# Shaping a minibinder for a helix-turn-helix protein

The target, a helix-turn-helix domain-containing protein from Gammaproteobacteria: MFSSPTPVEINNIRRNILMTTPVSLMDDQMVDMAFITQLNGLTDKWFYRLIRDGAFPAPIKLGRSSRWLKSEVEAWLQARIAQPRP

The starting design, a 93-residue minibinder: PLSLAELAIRARNALVLLEDISKLFSERFHRRFSARIERLIEESRGMTDREFVREAARLLREMAEAAKASEDPDLRSLGREIEAIAERLERAQ

Predicted starting complex, target first:
């Protein structure tokens, strides 16, 4: 049986990894609006409203298709979850 | 079929987004529900996924009914989507 690291140890490990690890191109992928809506259950029109207002990342246009980097969608959501509460 | 853990994650995401999105349509609607969303998210740290899904379903249902009663057709439309999320959580119980 082994012990789990403390919250401080976890944060230090994460920070050291981020500061020393090269950017991994193999971990990023493009996602579509269906992936985004699947994360929360809301339909696409609310996200297009947010894009228009500058509140959600603008899509990468591939012909008629709109795509986002998976990492930018996840980072955007994490920023919303981590925002200070009143 | 989604697990309770996956449903809890999606419900949490939906509540956070709805706090921001609802402000676009009705400051009154946003103020009515904003503190309750924030309190539930804060309290969720001490809840099981089952308890959180139950409480999130109740809050989302109330938000849906309020939004569906609005004079603003966009808020009514949002309310129907909120209702669909609430129904998914209710069925998982």
């Amino acid at each position: 049986m082994f012990s789990s690291p403390t919250p401080v140890e976890i944060n230090n490990i994460r920070r050291n990894i981020l500061m020393t690890t090269p950017v991994s191109l193999m971990d990023d992928q493009m996602v579509d609006m269906a992936f985004i809506t699947q994360l929360n259950g809301l339909t696409d029109k609310w996200f297009y409203r947010l894009i228009r207002d500058g509140a959600f990342p603008a899509p990468i246009k591939l012909g008629r298709s709109s795509r986002w980097l998976k990492s930018e969608v996840e980072a955007w959501l994490q920023a919303r979850i981590a925002q200070p509460r009143p | 079929p989604l697990s309770l853990a996956e449903l809890a994650i999606r419900a949490r995401n939906a509540l956070v987004l709805l706090e921001d999105i609802s402000k676009l349509f009705s400051e009154r609607f946003h103020r009515r529900f904003s503190a309750r969303i924030e309190r539930l998210i804060e309290e969720s740290r001490g809840m099981t996924d089952r308890e959180f899904v139950r409480e999130a379903a109740r809050l989302l249902r109330e938000m849906a009914e309020a939004a569906k009663a609005s004079e603003d057709p966009d808020l009514r439309s949002l309310g129907r989507e909120i209702e669909a999320i609430a129904e998914r959580l209710e069925r998982a119980q």

The target site combines nonpolar side chains, including Leu42, Trp46, Phe47, Leu50 and Trp76, with polar Asn40 and Thr43 and basic Lys45, Arg49, Arg80 and Arg85. The binder meets it mainly through helices 1 and 4, with a smaller contribution from helix 2.

All structures and outcomes here are computed predictions, and real binding may differ. Each step edits the best design so far, called the parent, and is compared with it.

## Hydrogen bonds around the target's Thr43 loop

Step 1 makes Glu81→Lys in binder helix 4, and predicted affinity falls. The parent's glutamate hydrogen-bonds to target Thr43, backbone included, and to Trp46. Lysine cannot accept hydrogen bonds and brings positive charge near target Lys45. Either could explain the loss, though the variant cannot be placed reliably on the target.

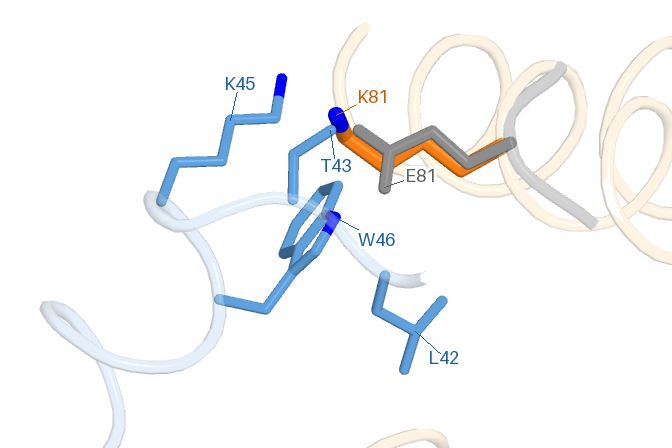
Glu81→Lys, with the old side chain gray, the new one orange, and target Leu42, Thr43, Lys45 and Trp46 blue. In every panel, a dashed line is a polar contact in that particular model; a bond that most other predictions lack is treated as absent in the text.

In step 2, Arg10→Asn in helix 1 is predicted to be tolerated, with no clear change. Asparagine keeps arginine's hydrogen bond to the target's Gln38 backbone and its contact with Leu39, so a long, charged side chain seems unnecessary. The parent retains Arg10.

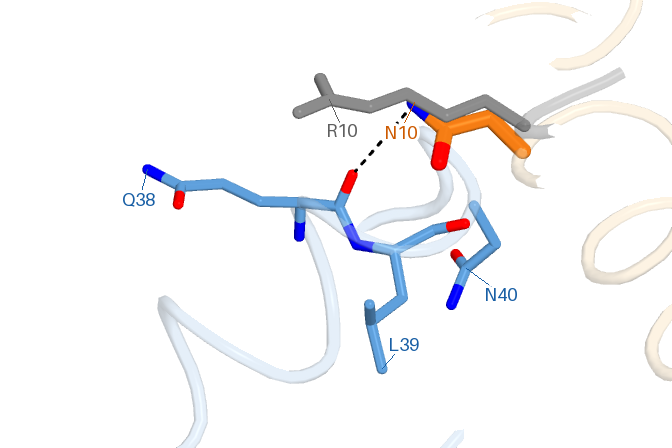
Arg10→Asn beside target Gln38, Leu39 and Asn40.

Step 3 combines Arg12→Leu, Ser77→Thr and Glu81→His, a set predicted to be damaging. In the parent, Arg12 grazes target Ile81 and Ser77 hydrogen-bonds to target Lys45. Losing the Glu81 carboxylate is a plausible cause, but the edits are not separated and the new contacts are uncertain.

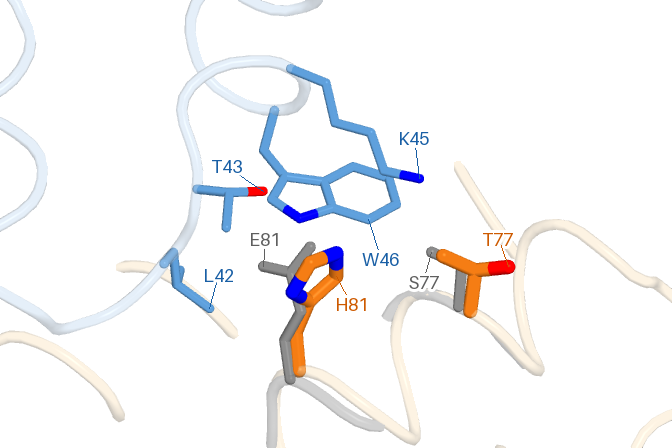
Glu81→His and Ser77→Thr near target Thr43, Lys45 and Trp46.

## The nonpolar patch and its rim

With Glu38→Ala in helix 2, step 4, predicted affinity rises. Both side chains rest against target Arg85, and the glutamate forms no salt bridge with it. Alanine may keep the contact at less cost in desolvation while favoring the helix. This variant becomes the parent.

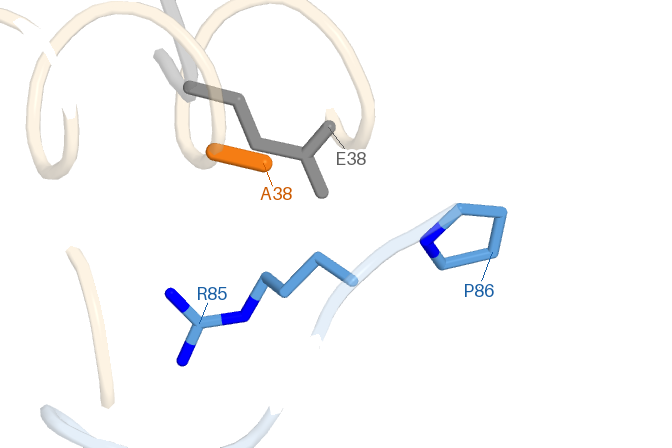
Glu38→Ala beside target Arg85 and Pro86.

Step 5 tries Leu17→Thr in helix 1, and predicted affinity falls sharply. Leucine nestles among target Asn40, Leu42, Phe47 and Trp76. The smaller, more polar threonine may fill that space poorly in this parent, and no dependable complex emerges.

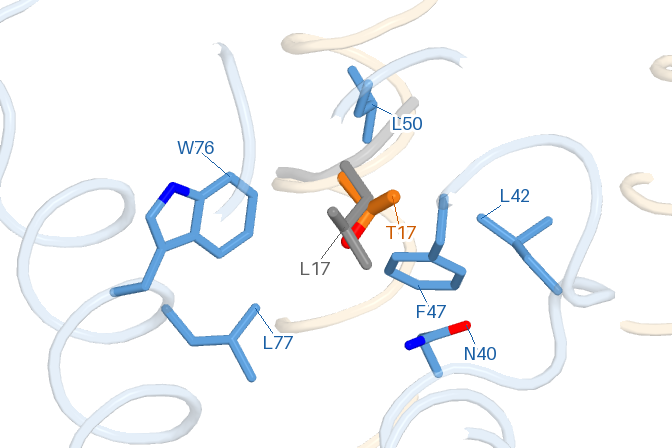
Leu17→Thr among target Asn40, Leu42, Phe47 and Trp76.

Phe25→Trp, step 6, is predicted to be severely damaging. From helix 1, phenylalanine lies against target Trp46 and Arg49. The larger indole might crowd them, although its placement is too uncertain to show a clash.

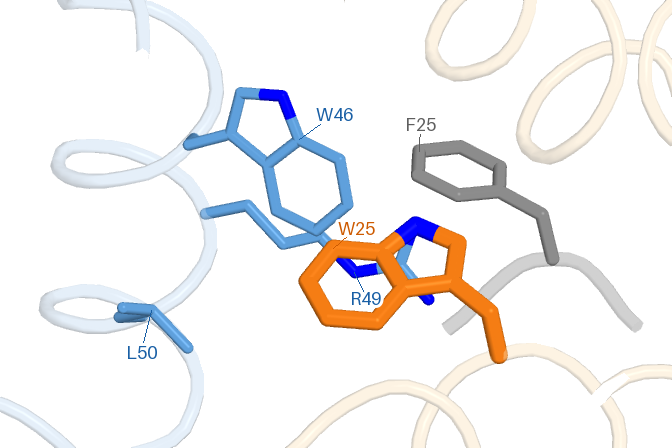
Phe25→Trp with target Trp46, Arg49 and Leu50.

Step 7 edits the neighboring position, Leu24→Gln, and predicted affinity falls. Leucine touches target Arg49 and Asp53, while glutamine's contacts are unresolved. Charged residues also have nonpolar carbon segments, which may suit leucine better than an amide.

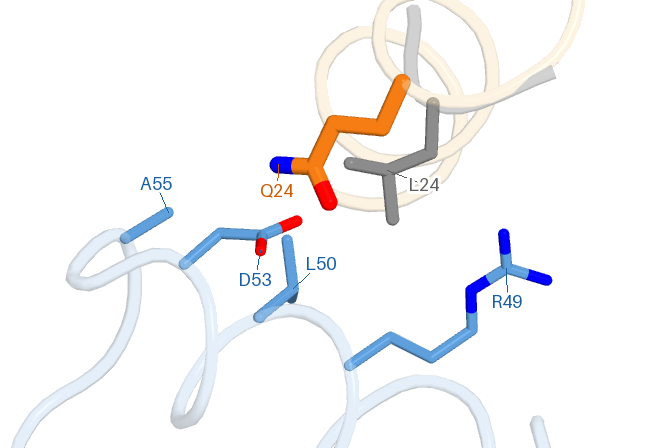
Leu24→Gln near target Arg49, Leu50 and Asp53.

In step 8, Ala38→Tyr brings a large fall in predicted affinity. Alanine sits against target Arg85, whereas the tyrosine variant finds no clear binding arrangement. Since alanine outperforms both glutamate and tyrosine, this spot appears to prefer a small side chain.

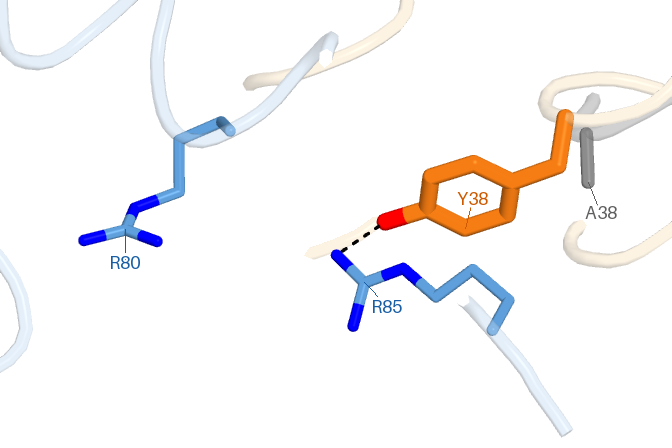
Ala38→Tyr near target Arg80 and Arg85.

Step 9, Leu78→Met in helix 4, is predicted to be strongly damaging. Leucine presses against target Trp46. Methionine is also hydrophobic but is unbranched and more flexible, so shape probably matters, though there is no trustworthy structure to confirm it.

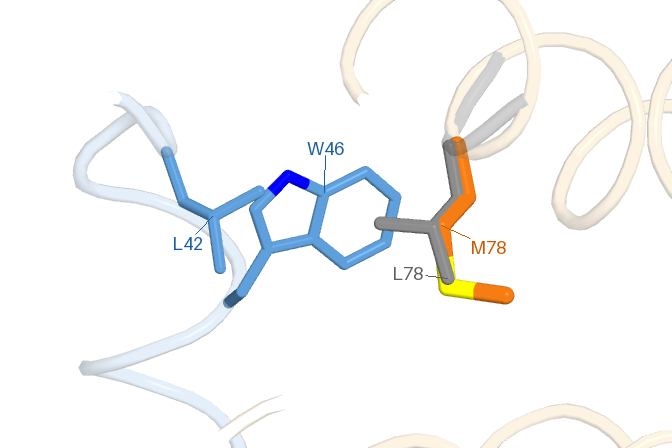
Leu78→Met beside target Leu42 and Trp46.

## Across the binder's helical face

Step 10 joins Asn13→Leu, Asp20→Phe and Ser77→Ile, and predicted affinity falls steeply. In the parent, Asn13 hydrogen-bonds to the target's Leu39 backbone, Asp20 forms a salt bridge with target Arg80, and Ser77 bonds to target Lys45. The variant's position is uncertain, but none of its new side chains can make such bonds. Which loss matters most is unknown.

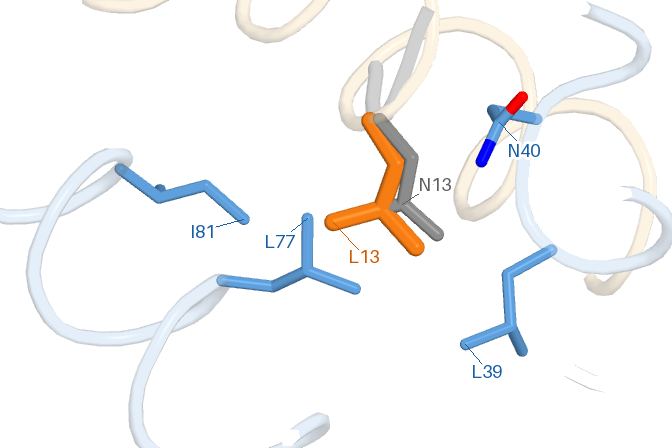
Asn13→Leu among target Leu39, Asn40, Leu77 and Ile81.

Together, Ile9→Arg, Asp20→Glu and Glu81→Gln in step 11 are predicted to be highly damaging. Binder Ile9 only brushes target Leu39. The other edits lengthen the acid paired with target Arg80 and neutralize the one facing target Thr43 and Trp46. Any of them could contribute, and the new contacts cannot be assigned.

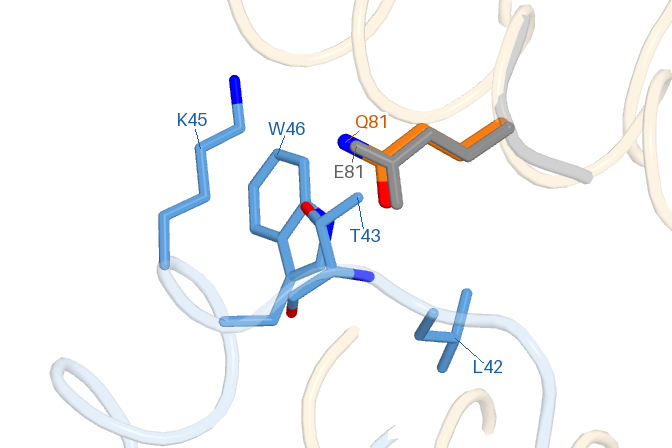
Glu81→Gln beside target Thr43, Lys45 and Trp46.

Step 12 makes Ile21→Thr, Ile41→Arg and Leu78→Val, and predicted affinity falls a long way. Binder Ile21 contacts target Trp46 and Leu50, binder Leu78 also meets Trp46, and binder Ile41 skims target Ile81 and Arg85. Thinner packing around Trp46 or repulsion from Arg85 could be responsible, but no reliable model distinguishes them.

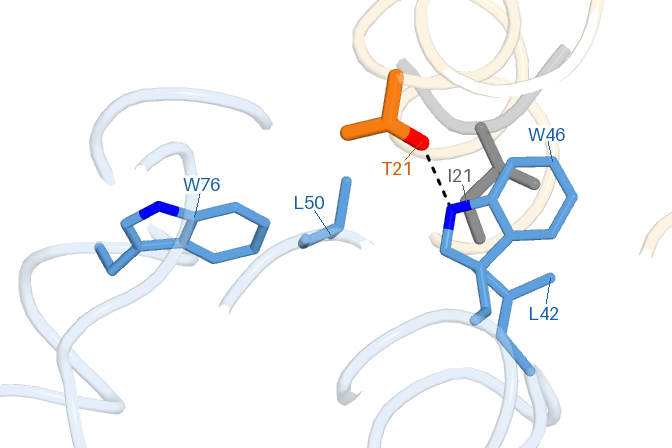
Ile21→Thr among target Leu42, Trp46, Leu50 and Trp76.

Step 13 combines Ile9→Ala, Phe25→Val and Glu81→Asp, a set predicted to be strongly advantageous. Ala9 still only brushes target Leu39, and Val25 keeps target Trp46 while losing Arg49. Asp81 hydrogen-bonds to target Thr43 and Trp46 without glutamate's backbone bond or packing, and binder Leu24 gains contact with target Leu50. The shorter side chains may let the helices settle better, though no single edit can take the credit. All three pass into the new parent.

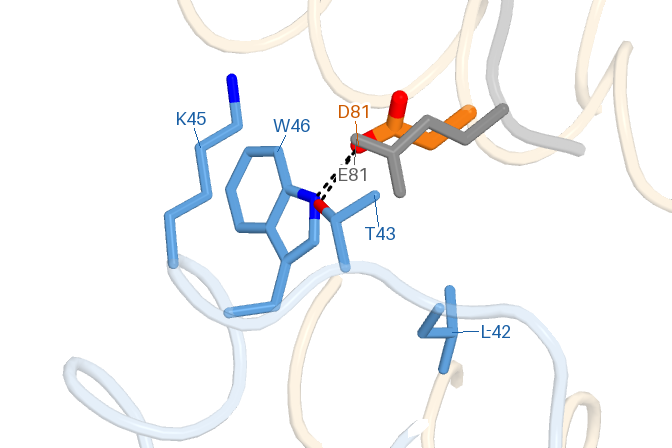
Glu81→Asp beside target Thr43, Lys45 and Trp46.

## Around the target's tryptophans

In step 14, Leu78→Ser is predicted to be severely damaging. The parent's leucine leans on target Trp46, and the variant has no well-defined placement. Small, polar serine probably covers the ring poorly. Taken with methionine, this suggests that both hydrophobicity and shape count.

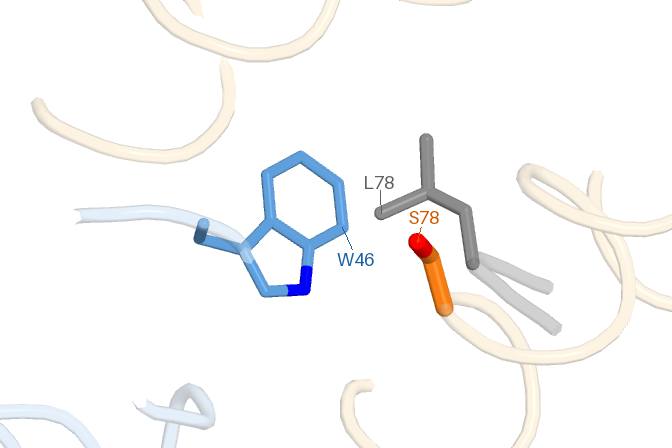
Leu78→Ser beside target Trp46.

With Ile21→Tyr in step 15, predicted affinity falls sharply. Isoleucine reaches from helix 1 to target Trp46 and Leu50. A long aromatic side chain with a polar tip may not fit there, although tyrosine's contacts remain unresolved.

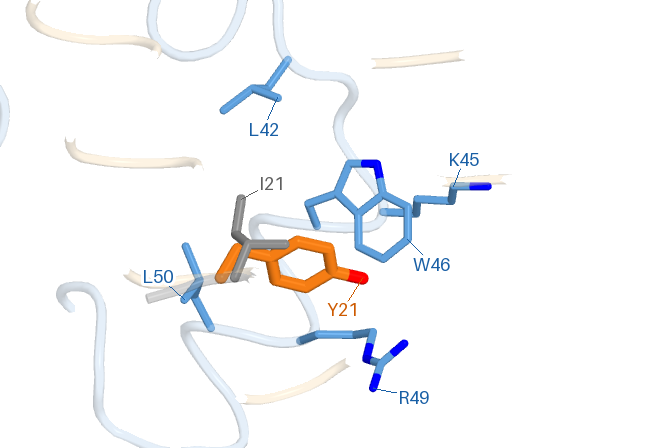
Ile21→Tyr near target Trp46, Arg49 and Leu50.

Step 16 applies Leu17→Thr to the current parent, and predicted affinity rises. Threonine keeps target Leu42, Phe47 and Trp76 but gives up Asn40 and Leu77. Elsewhere, binder Asn13, Asp20 and Ala38 gain packing against target Leu39, Arg80 and Pro84, respectively, while binder Glu19 loses its salt bridge to target Arg85.

The same edit is predicted to be very damaging in step 5, and the two parents differ only by the edits of step 13. Those edits may shift the binder enough for a smaller residue to fit. Thr17 is carried forward.

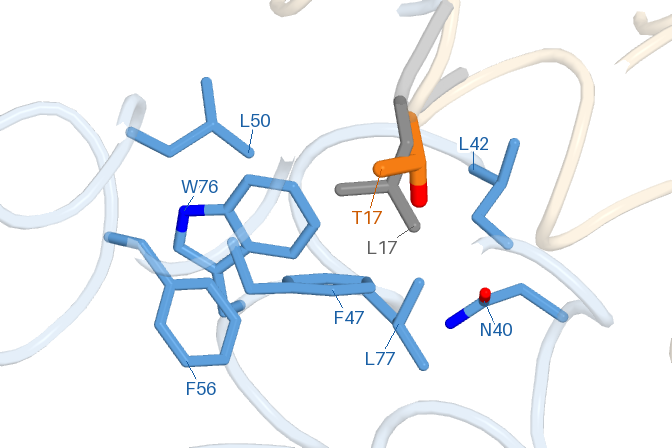
Leu17→Thr among target Asn40, Leu42, Phe47, Trp76 and Leu77.

Step 17, Asp81→Ala, produces a large fall in predicted affinity. Aspartate hydrogen-bonds to target Thr43 and Trp46, which a methyl group cannot do, and the variant yields no convincing complex. As with lysine, the likely explanation is the missing carboxylate.

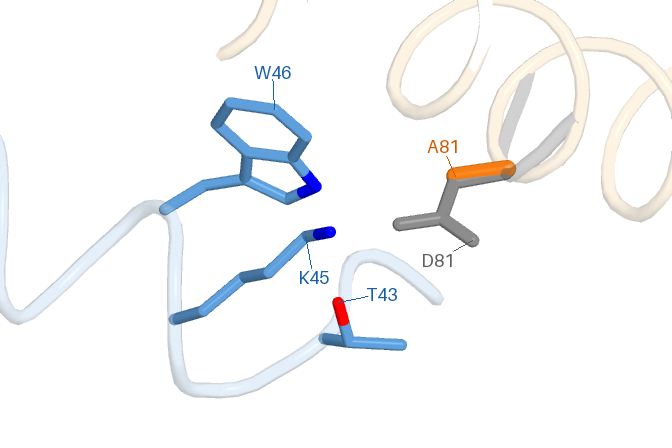
Asp81→Ala beside target Thr43, Lys45 and Trp46.

## The whole interface

The best design comes from step 16. It carries Ile9→Ala, Leu17→Thr, Phe25→Val, Glu38→Ala and Glu81→Asp, and its predicted affinity is far above that of the start.

Its sequence: PLSLAELAARARNALVTLEDISKLVSERFHRRFSARIARLIEESRGMTDREFVREAARLLREMAEAAKASEDPDLRSLGRDIEAIAERLERAQ

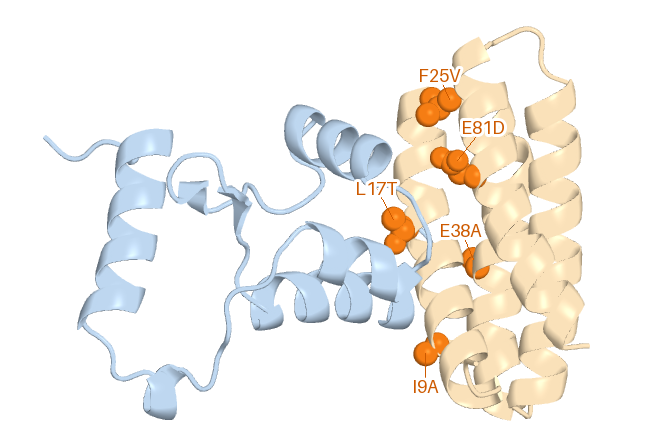
The final complex, with the target pale blue, the binder pale orange, and side chains that differ from the start as orange spheres.

The predictions favor a binder organized around target Trp46. An acid at binder position 81, aspartate in the best design, accepts hydrogen bonds from that ring and from target Thr43, while binder Ile21 and Leu78 supply branched, nonpolar packing. Leucine is preferred to glutamine at position 24. Binder Asn13, Asp20 and Ser77 make polar contacts that appear worth keeping, though they are edited only in combinations.

The predictions also favor compact side chains: alanine at binder position 38, and threonine at 17 once Ala9, Val25 and Asp81 are present. They disfavor tyrosine at 21 or 38, tryptophan at 25, methionine or serine at 78, and removal of the acid at 81.